Changing a nanobody against a DUF2141 domain-containing protein

A methionine, its long, flexible side chain next in sequence to an arginine, marked one strand of the target, a DUF2141 domain-containing protein from Spirosomataceae. The binder was a 116-residue nanobody, numbered here sequentially rather than by an antibody scheme. However plausible they look, all structures and binding effects below were computed, not measured.

Target sequence: MSIFLAALLALPRPAPNPPNKATLTVEIRNIRDNEGRIQLGLFKPSAGFPDKAKPFDTRMIAATKGSVQLVFAVEPGEYALAAYHDINSNGKLDTRLLGIPKEPYGFSNNVRPRMSAPSFADCKVVIGHDNKVIHIQLK

Starting binder: EVKLVESGGGLVQPGGSLRLSCAASGSLSSLQAVGWYRQTPGKQRDLVADIYSDGVTQYGDSVKGRFTISRDNTKNTVYLQMNSLKPEDTAVYYCYGFDRDFKEYWGQGTQVTVSS

Modelled complex:
């Protein structure tokens, strides 16, 4: 029988992470409908996190009721994540008259802000050399 | 402004292969991700595959191991190699991308039909 296994091992594959990067898998949970997009920002340490800092990297995917997964390749370090369900930018309803925020959101470590945005330190995730999976629950 | 144009769709037998191309009119480097969604009649568009600017790829569960996405920045084009095609892969395939500001770009779609 031929050596097709050796030939299969020679086939191109998607590039693995560079030697100094790990895979960070983020599962975004509690997505309540299929409309809009899930936006995810990955941040390096910043006093401006989350709303006054630019994300180091981003992901976006169509919303699917339940959960979605998004993946980053990152160097070892400290990071924080913020996720938003941008349901739509057209035909807005101003729900602030009802005292309720309009868009679902979540942060790494599932920090629930009370009076102000959470700090980077509250949301900090440490990435070493091993791959990591985290979960962010949308409110 | 970036415009995405798909090509390479068609009719293929089960077990066959196709390669889709998505050519960008603007620079691919302005996009955070480029990839494909597919849609069958009466269903929502489902992620097939995408490739991010950092080289990370993502695949829908039903296509893992059979489809490969790649980027050629010199040709400003993203490719989807589809192997071991099945009848359930029949759909309209849309090239899709988004930029740093989360602005989305969609191609017009190309039909892929897997049938005896």
């Amino acid at each position: 029988m031929s050596i097709f296994l050796a030939a299969l091992l020679a086939l191109p594959r998607p590039a693995p992470n560079p030697p100094n990067k790990a895979t960070l898998t983020v599962e975004i949970r509690n997505i309540r409908d299929n409309e809009g997009r899930i936006q995810l920002g990955l941040f390096k340490p910043s006093a401006g996190f989350p709303d006054k800092a630019k994300p180091f990297d981003t992901r976006m995917i169509a919303a699917t009721k339940g959960s979605v997964q998004l993946v980053f390749a990152v160097e070892p370090g400290e990071y924080a994540l913020a996720a938003y369900h941008d349901i739509n930018s057209n035909g807005k309803l101003d729900t602030r008259l009802l005292g309720i925020p309009k868009e679902p959101y979540g942060f790494s470590n599932n920090v629930r802000p009370r009076m102000s945005a959470p700090s980077f330190a509250d949301c900090k995730v440490v990435i070493g050399h091993d791959n990591k999976v985290i979960h962010i629950q949308l409110k | 402004e970036v415009k995405l144009v798909e090509s390479g769709g068609g009719l293929v037998q089960p077990g066959g292969s196709l390669r889709l191309s998505c050519a960008a009119s603007g620079s691919l480097s302005s996009l955070q991700a480029v990839g494909w969604y597919r849609q069958t009649p009466g269903k929502q568009r489902d992620l097939v595959a995408d490739i991010y600017s950092d080289g990370v790829t993502q695949y829908g569960d039903s296509v893992k191991g059979r489809f490969t996405i790649s980027r050629d920045n010199t040709k400003n084009t993203v490719y989807l190699q589809m192997n071991s095609l099945k009848p359930e892969d029949t759909a309209v395939y849309y090239c899709y991308g988004f930029d740093r500001d989360f602005k989305e770009y969609w191609g017009q779609g190309t039909q892929v039909t897997v049938s005896s």

The site consisted mostly of strands. At the outset, the binder's CDR1 met target Thr58, CDR2 reached Arg59, Met60, Val71 and Ala73, and CDR3 covered Arg37, Gln39 and the stretch from Thr58 to Met60. Each mutant was made from the best design so far and compared with it.

Introducing p.Tyr52Arg into CDR2 gave a large decline in predicted binding. The binder's tyrosine had rested against target Arg59 and hydrogen-bonded to the Met60 backbone. The mutant could not be placed reliably, so its contacts were unknown, but a positive charge beside Arg59 was plausibly unwelcome.

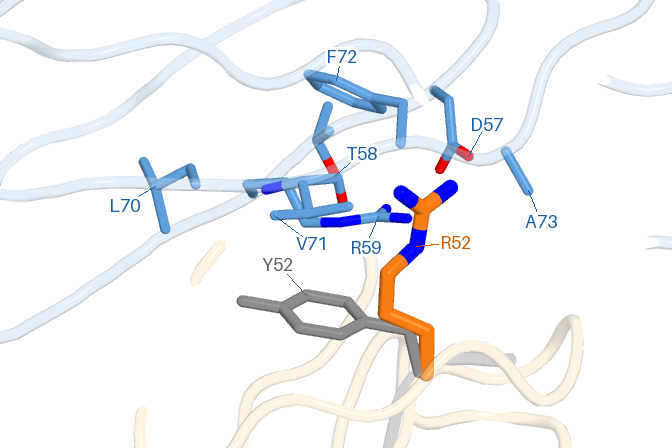
Here p.Tyr52Arg is laid onto the earlier pose near target Arg59, with the old side chain gray, the new one orange and target residues blue. The close-ups each come from a single predicted structure, whose polar contacts are dashed; the text follows the consensus of the predictions, so the two can differ.

Introducing p.Tyr52Ala lowered predicted binding sharply, and again no trustworthy pose emerged. Alanine added no charge, which suggested that losing the tyrosine's broad ring and hydroxyl was costly in itself.

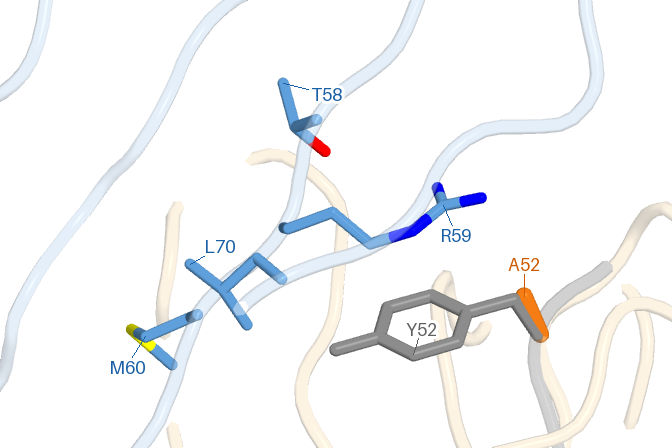
The change p.Tyr52Ala is laid onto the earlier pose beside target Arg59 and Met60.

The binder bearing p.Tyr52Ser was predicted to engage the target far less tightly, and its placement was also uncertain. Serine offered a hydroxyl, but presumably lacked the reach to find the Met60 backbone and the surface to cover Arg59. Binder Tyr52 stayed.

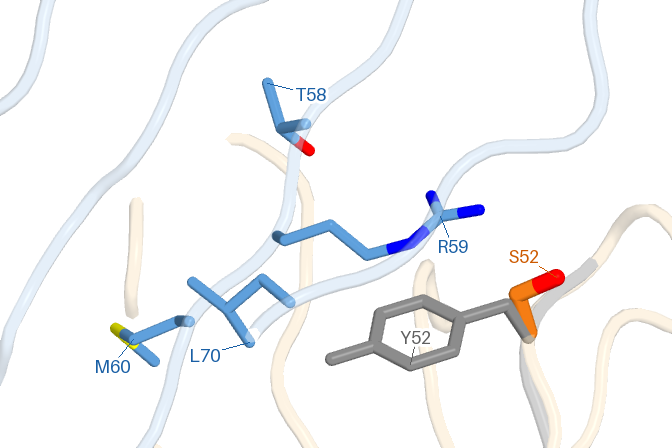
The change p.Tyr52Ser is overlaid on the earlier pose, with target Thr58, Arg59 and Met60.

With p.Arg100Leu in CDR3, the modelled association seemed to improve. The arginine had found no lasting partner, whereas leucine settled against target Lys54, Pro55 and Asp57. Even charged residues have carbon stretches that a nonpolar side chain can cover, a likely source of the gain. Binder Phe98 also reached target Thr58, although Tyr52 lost its hydrogen bond. This mutant became the best design so far.

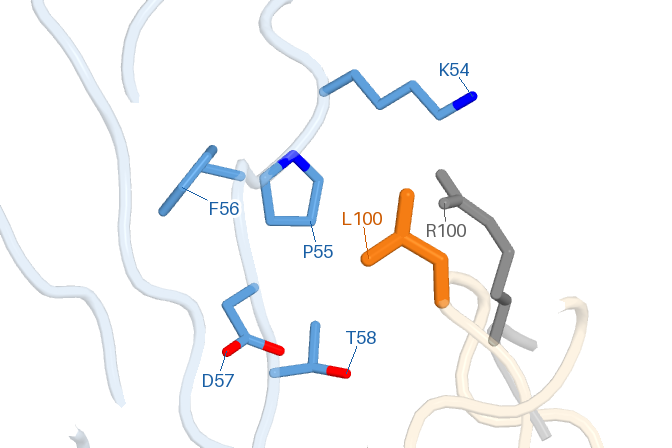
The change p.Arg100Leu is shown beside target Lys54, Pro55 and Asp57.

The CDR3 pair p.Phe102Pro + p.Glu104Lys produced much looser predicted binding, with no dependable pose, and was dropped. Binder Phe102 had lain across target Gln39, Thr58 and Met60, while Glu104 had touched Met60 and formed a salt bridge with Arg37. Proline removed the aromatic ring and lysine reversed the charge, and either could have done the damage.

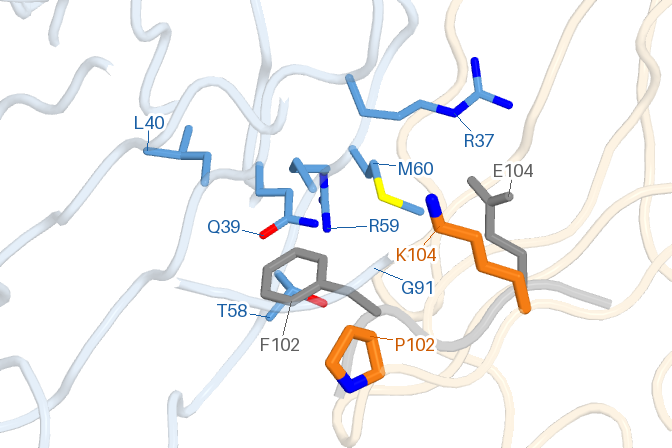
The pair p.Phe102Pro + p.Glu104Lys is laid onto the earlier pose near target Arg37, Gln39 and Met60.

Carrying p.Val56Leu in CDR2, the nanobody was predicted to bind about as well as the best design so far. Valine had touched target Val71, Phe72 and Ala73. Leucine kept Val71 and Phe72 but lost Ala73, and binder Leu100 slipped off target Pro55. Extra nonpolar bulk apparently bought nothing in this shape, and valine stayed.

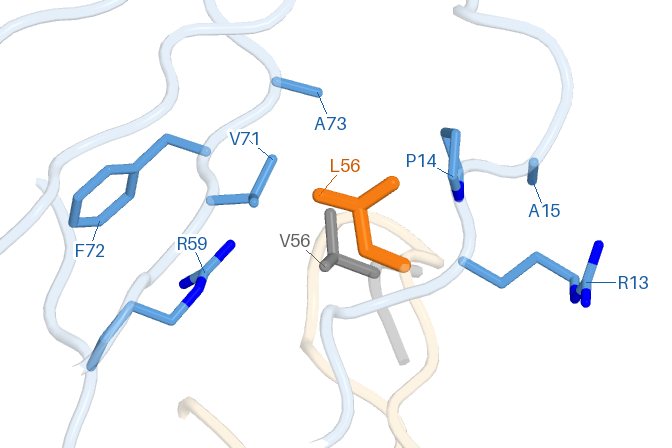
The change p.Val56Leu is shown with target Val71, Phe72 and Ala73.

Introducing p.Phe98Met into CDR3 brought an improvement in predicted binding, and the change was kept. Phenylalanine had spread over target Thr58, Arg59 and Met60, while methionine touched only Met60. However, binder Tyr52 regained its hydrogen bond to the Met60 backbone, and binder Gln58 formed one too. The slimmer, flexible side chain may have let these neighbours sit better against the strand.

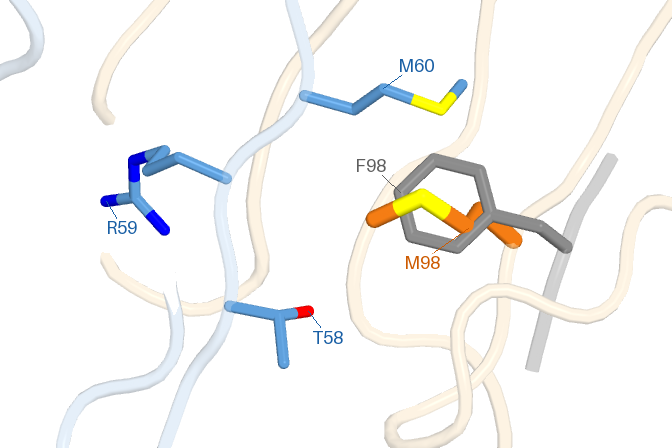
The change p.Phe98Met is shown against target Thr58, Arg59 and Met60.

Introducing p.Val56Ile + p.Asp101Glu raised predicted binding, and both changes were carried forward. In the preceding model, binder Val56 had reached only target Val71, whereas isoleucine, branched like valine but larger, also met Phe72 and Ala73. In CDR3, Asp101 had lacked a steady partner, and the longer glutamate just grazed target Lys54. Neither change was tried alone, so the credit could not be assigned.

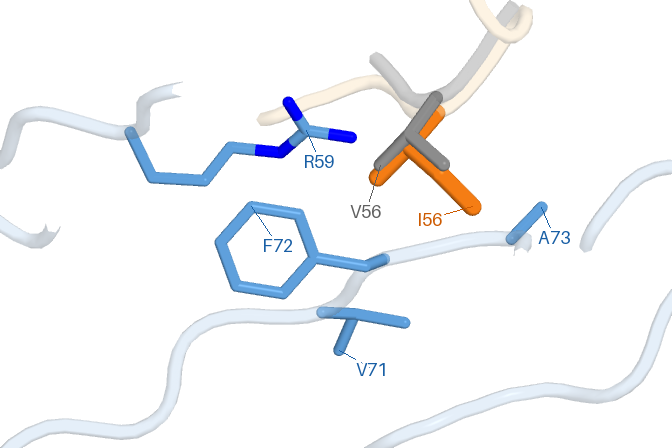
The change p.Val56Ile is shown beside target Val71, Phe72 and Ala73.

The binder bearing p.Asp54Asn in CDR2 was predicted to engage the target far less tightly, and was discarded without a reliable pose. The aspartate had formed a salt bridge with target Arg59, touched Ala73 and hydrogen-bonded to its backbone, all while lying near the like-charged Asp57. Asparagine kept the size but removed the charge, so attraction to Arg59 probably outweighed repulsion from Asp57.

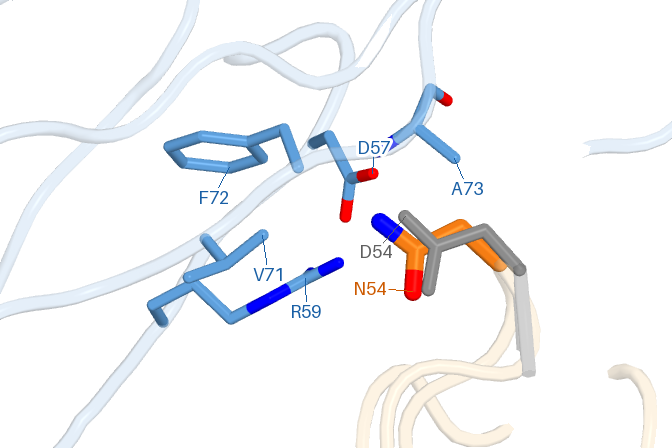
The change p.Asp54Asn is laid onto the earlier pose near target Asp57, Arg59 and Ala73.

With p.Phe102Glu, the modelled association seemed to deteriorate greatly. The ring's close contact with target Gln39, Thr58 and Met60 gave way to glancing touches on Gln39, Thr58, Tyr84 and Gly91. A new salt bridge from binder Glu101 to target Lys54 did not compensate. This patch appeared to suit a broad nonpolar face, so phenylalanine stayed.

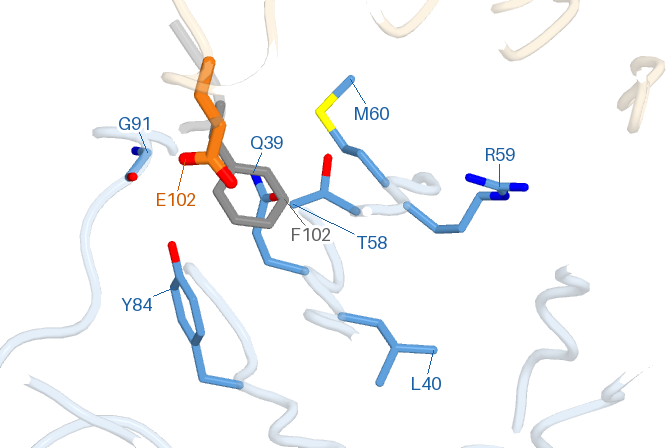
The change p.Phe102Glu is shown among target Gln39, Thr58, Met60, Tyr84 and Gly91.

In CDR1, p.Gln32Asn produced tighter predicted binding and was kept. Glutamine had leaned on target Asp57 and hydrogen-bonded to it. Asparagine, one methylene shorter, bonded to Asp57 and to both the side chain and backbone of Thr58. The backbone of binder Leu100 also gained a hydrogen bond to Thr58. The shorter amide seemed better spaced for this polar stretch.

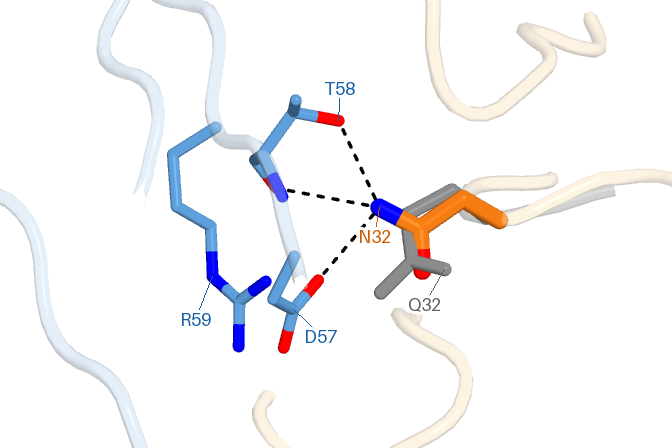
The change p.Gln32Asn is shown with target Asp57, Thr58 and Arg59.

Carrying p.Met98Phe + p.Glu101Asp, the nanobody was expected to be a weaker binder than the best design so far, and the pair was dropped. Both changes restored starting residues, and the pose shifted. Phenylalanine again covered target Thr58 to Met60, while aspartate lost the faint touch on Lys54. Despite added packing elsewhere, binder Tyr52 and Gln58 lost their hydrogen bonds to the Met60 backbone, and Leu100 lost its bond to Thr58. This fitted the earlier preference for methionine, though the pair could not isolate it.

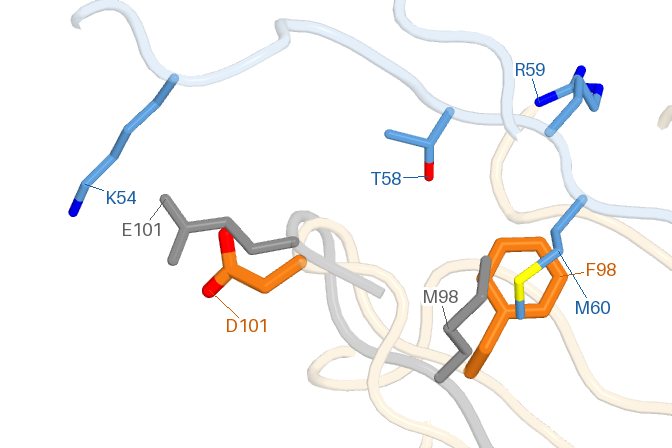
The pair p.Met98Phe + p.Glu101Asp is shown near target Lys54, Thr58, Arg59 and Met60.

Introducing p.Leu100Asp gave a decline in predicted binding, so leucine stayed. Aspartate formed a salt bridge with target Lys54 but gave up leucine's contact with Asp57 and the backbone hydrogen bond to Thr58. Since arginine had also done worse than leucine, nonpolar contact seemed more useful here than either charge.

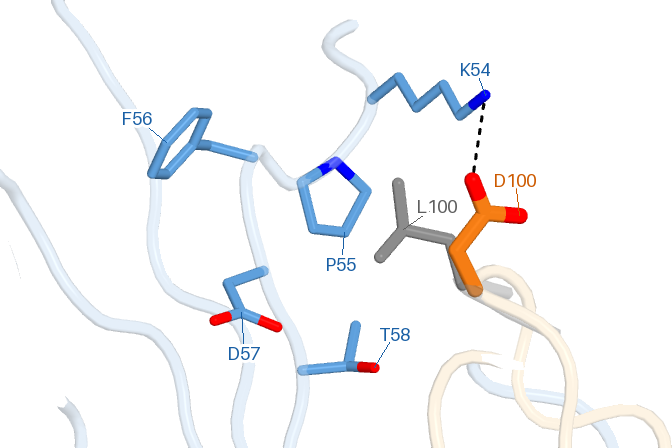
The change p.Leu100Asp is shown beside target Lys54, Asp57 and Thr58.

Introducing p.Met98Trp lowered predicted binding steeply, and methionine stayed. Tryptophan kept the contact with target Met60, added Arg59 and hydrogen-bonded to Thr58. Yet the hydrogen bonds from binder Tyr52, Gln58 and Leu100 to this strand disappeared. As with phenylalanine, a bulky ring apparently made its own contacts at its neighbours' expense.

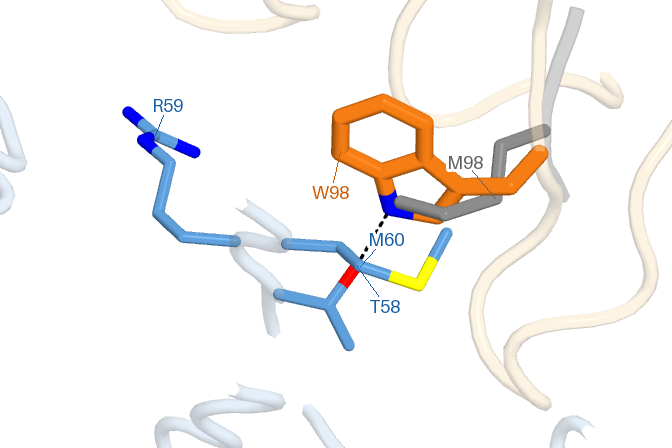
The change p.Met98Trp is shown against target Thr58, Arg59 and Met60.

The binder bearing p.Ile56Met + p.Phe102Gln was predicted to engage the target far less tightly, and was set aside. Methionine kept target Val71 and Ala73 but exchanged Phe72 for Pro14. Glutamine hydrogen-bonded to target Gln39 and Tyr84 but left Thr58 and Met60, and binder Leu100 lost its backbone bond to Thr58. The glutamate result made the missing ring a plausible cause, though the methionine may have contributed.

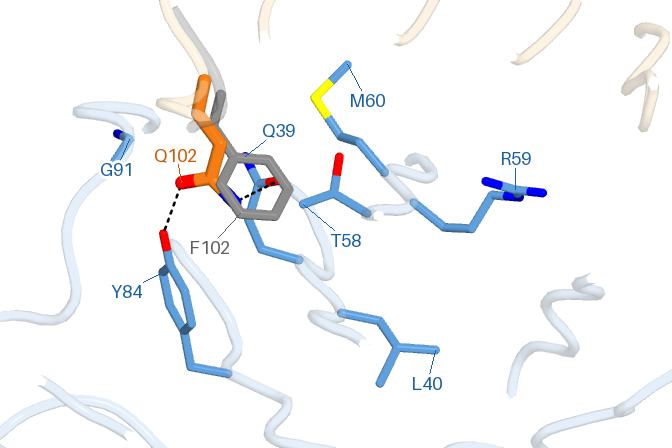
The change p.Phe102Gln is shown among target Gln39, Thr58, Met60 and Tyr84.

The best design overall carried p.Gln32Asn + p.Val56Ile + p.Phe98Met + p.Arg100Leu + p.Asp101Glu. It was predicted to bind far better than the starting nanobody, with a confidently modelled interface.

Final binder: EVKLVESGGGLVQPGGSLRLSCAASGSLSSLNAVGWYRQTPGKQRDLVADIYSDGITQYGDSVKGRFTISRDNTKNTVYLQMNSLKPEDTAVYYCYGMDLEFKEYWGQGTQVTVSS

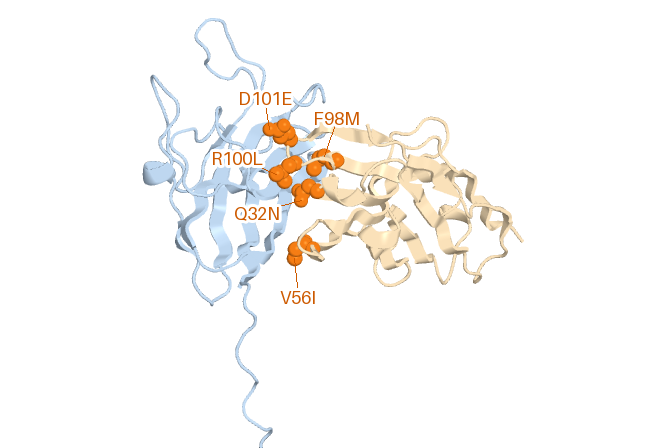
The final complex is shown with the target pale blue, the binder pale orange and side chains that differ from the start as orange spheres.

The predictions favored a binder that combined packing and hydrogen bonds along the target strand from Asp57 to Met60. On the binder, that meant tyrosine at 52 and a negative charge at 54 for target Arg59, a short amide at 32 for Asp57 and Thr58, flexible methionine at 98 against Met60, nonpolar leucine at 100, and an aromatic ring at 102 over Gln39, Thr58 and Met60. Less firmly, since their contributions were never isolated, they favored a branched nonpolar residue at 56 and glutamate at 101, and at 104 facing target Arg37.

The predictions argued against replacing binder Tyr52 with small or positive residues, neutralizing Asp54, putting bulky rings at 98, and placing a charge at 100 or a polar side chain at 102. A new salt bridge or hydrogen bond was generally a poor trade when it cost existing contacts with that central strand.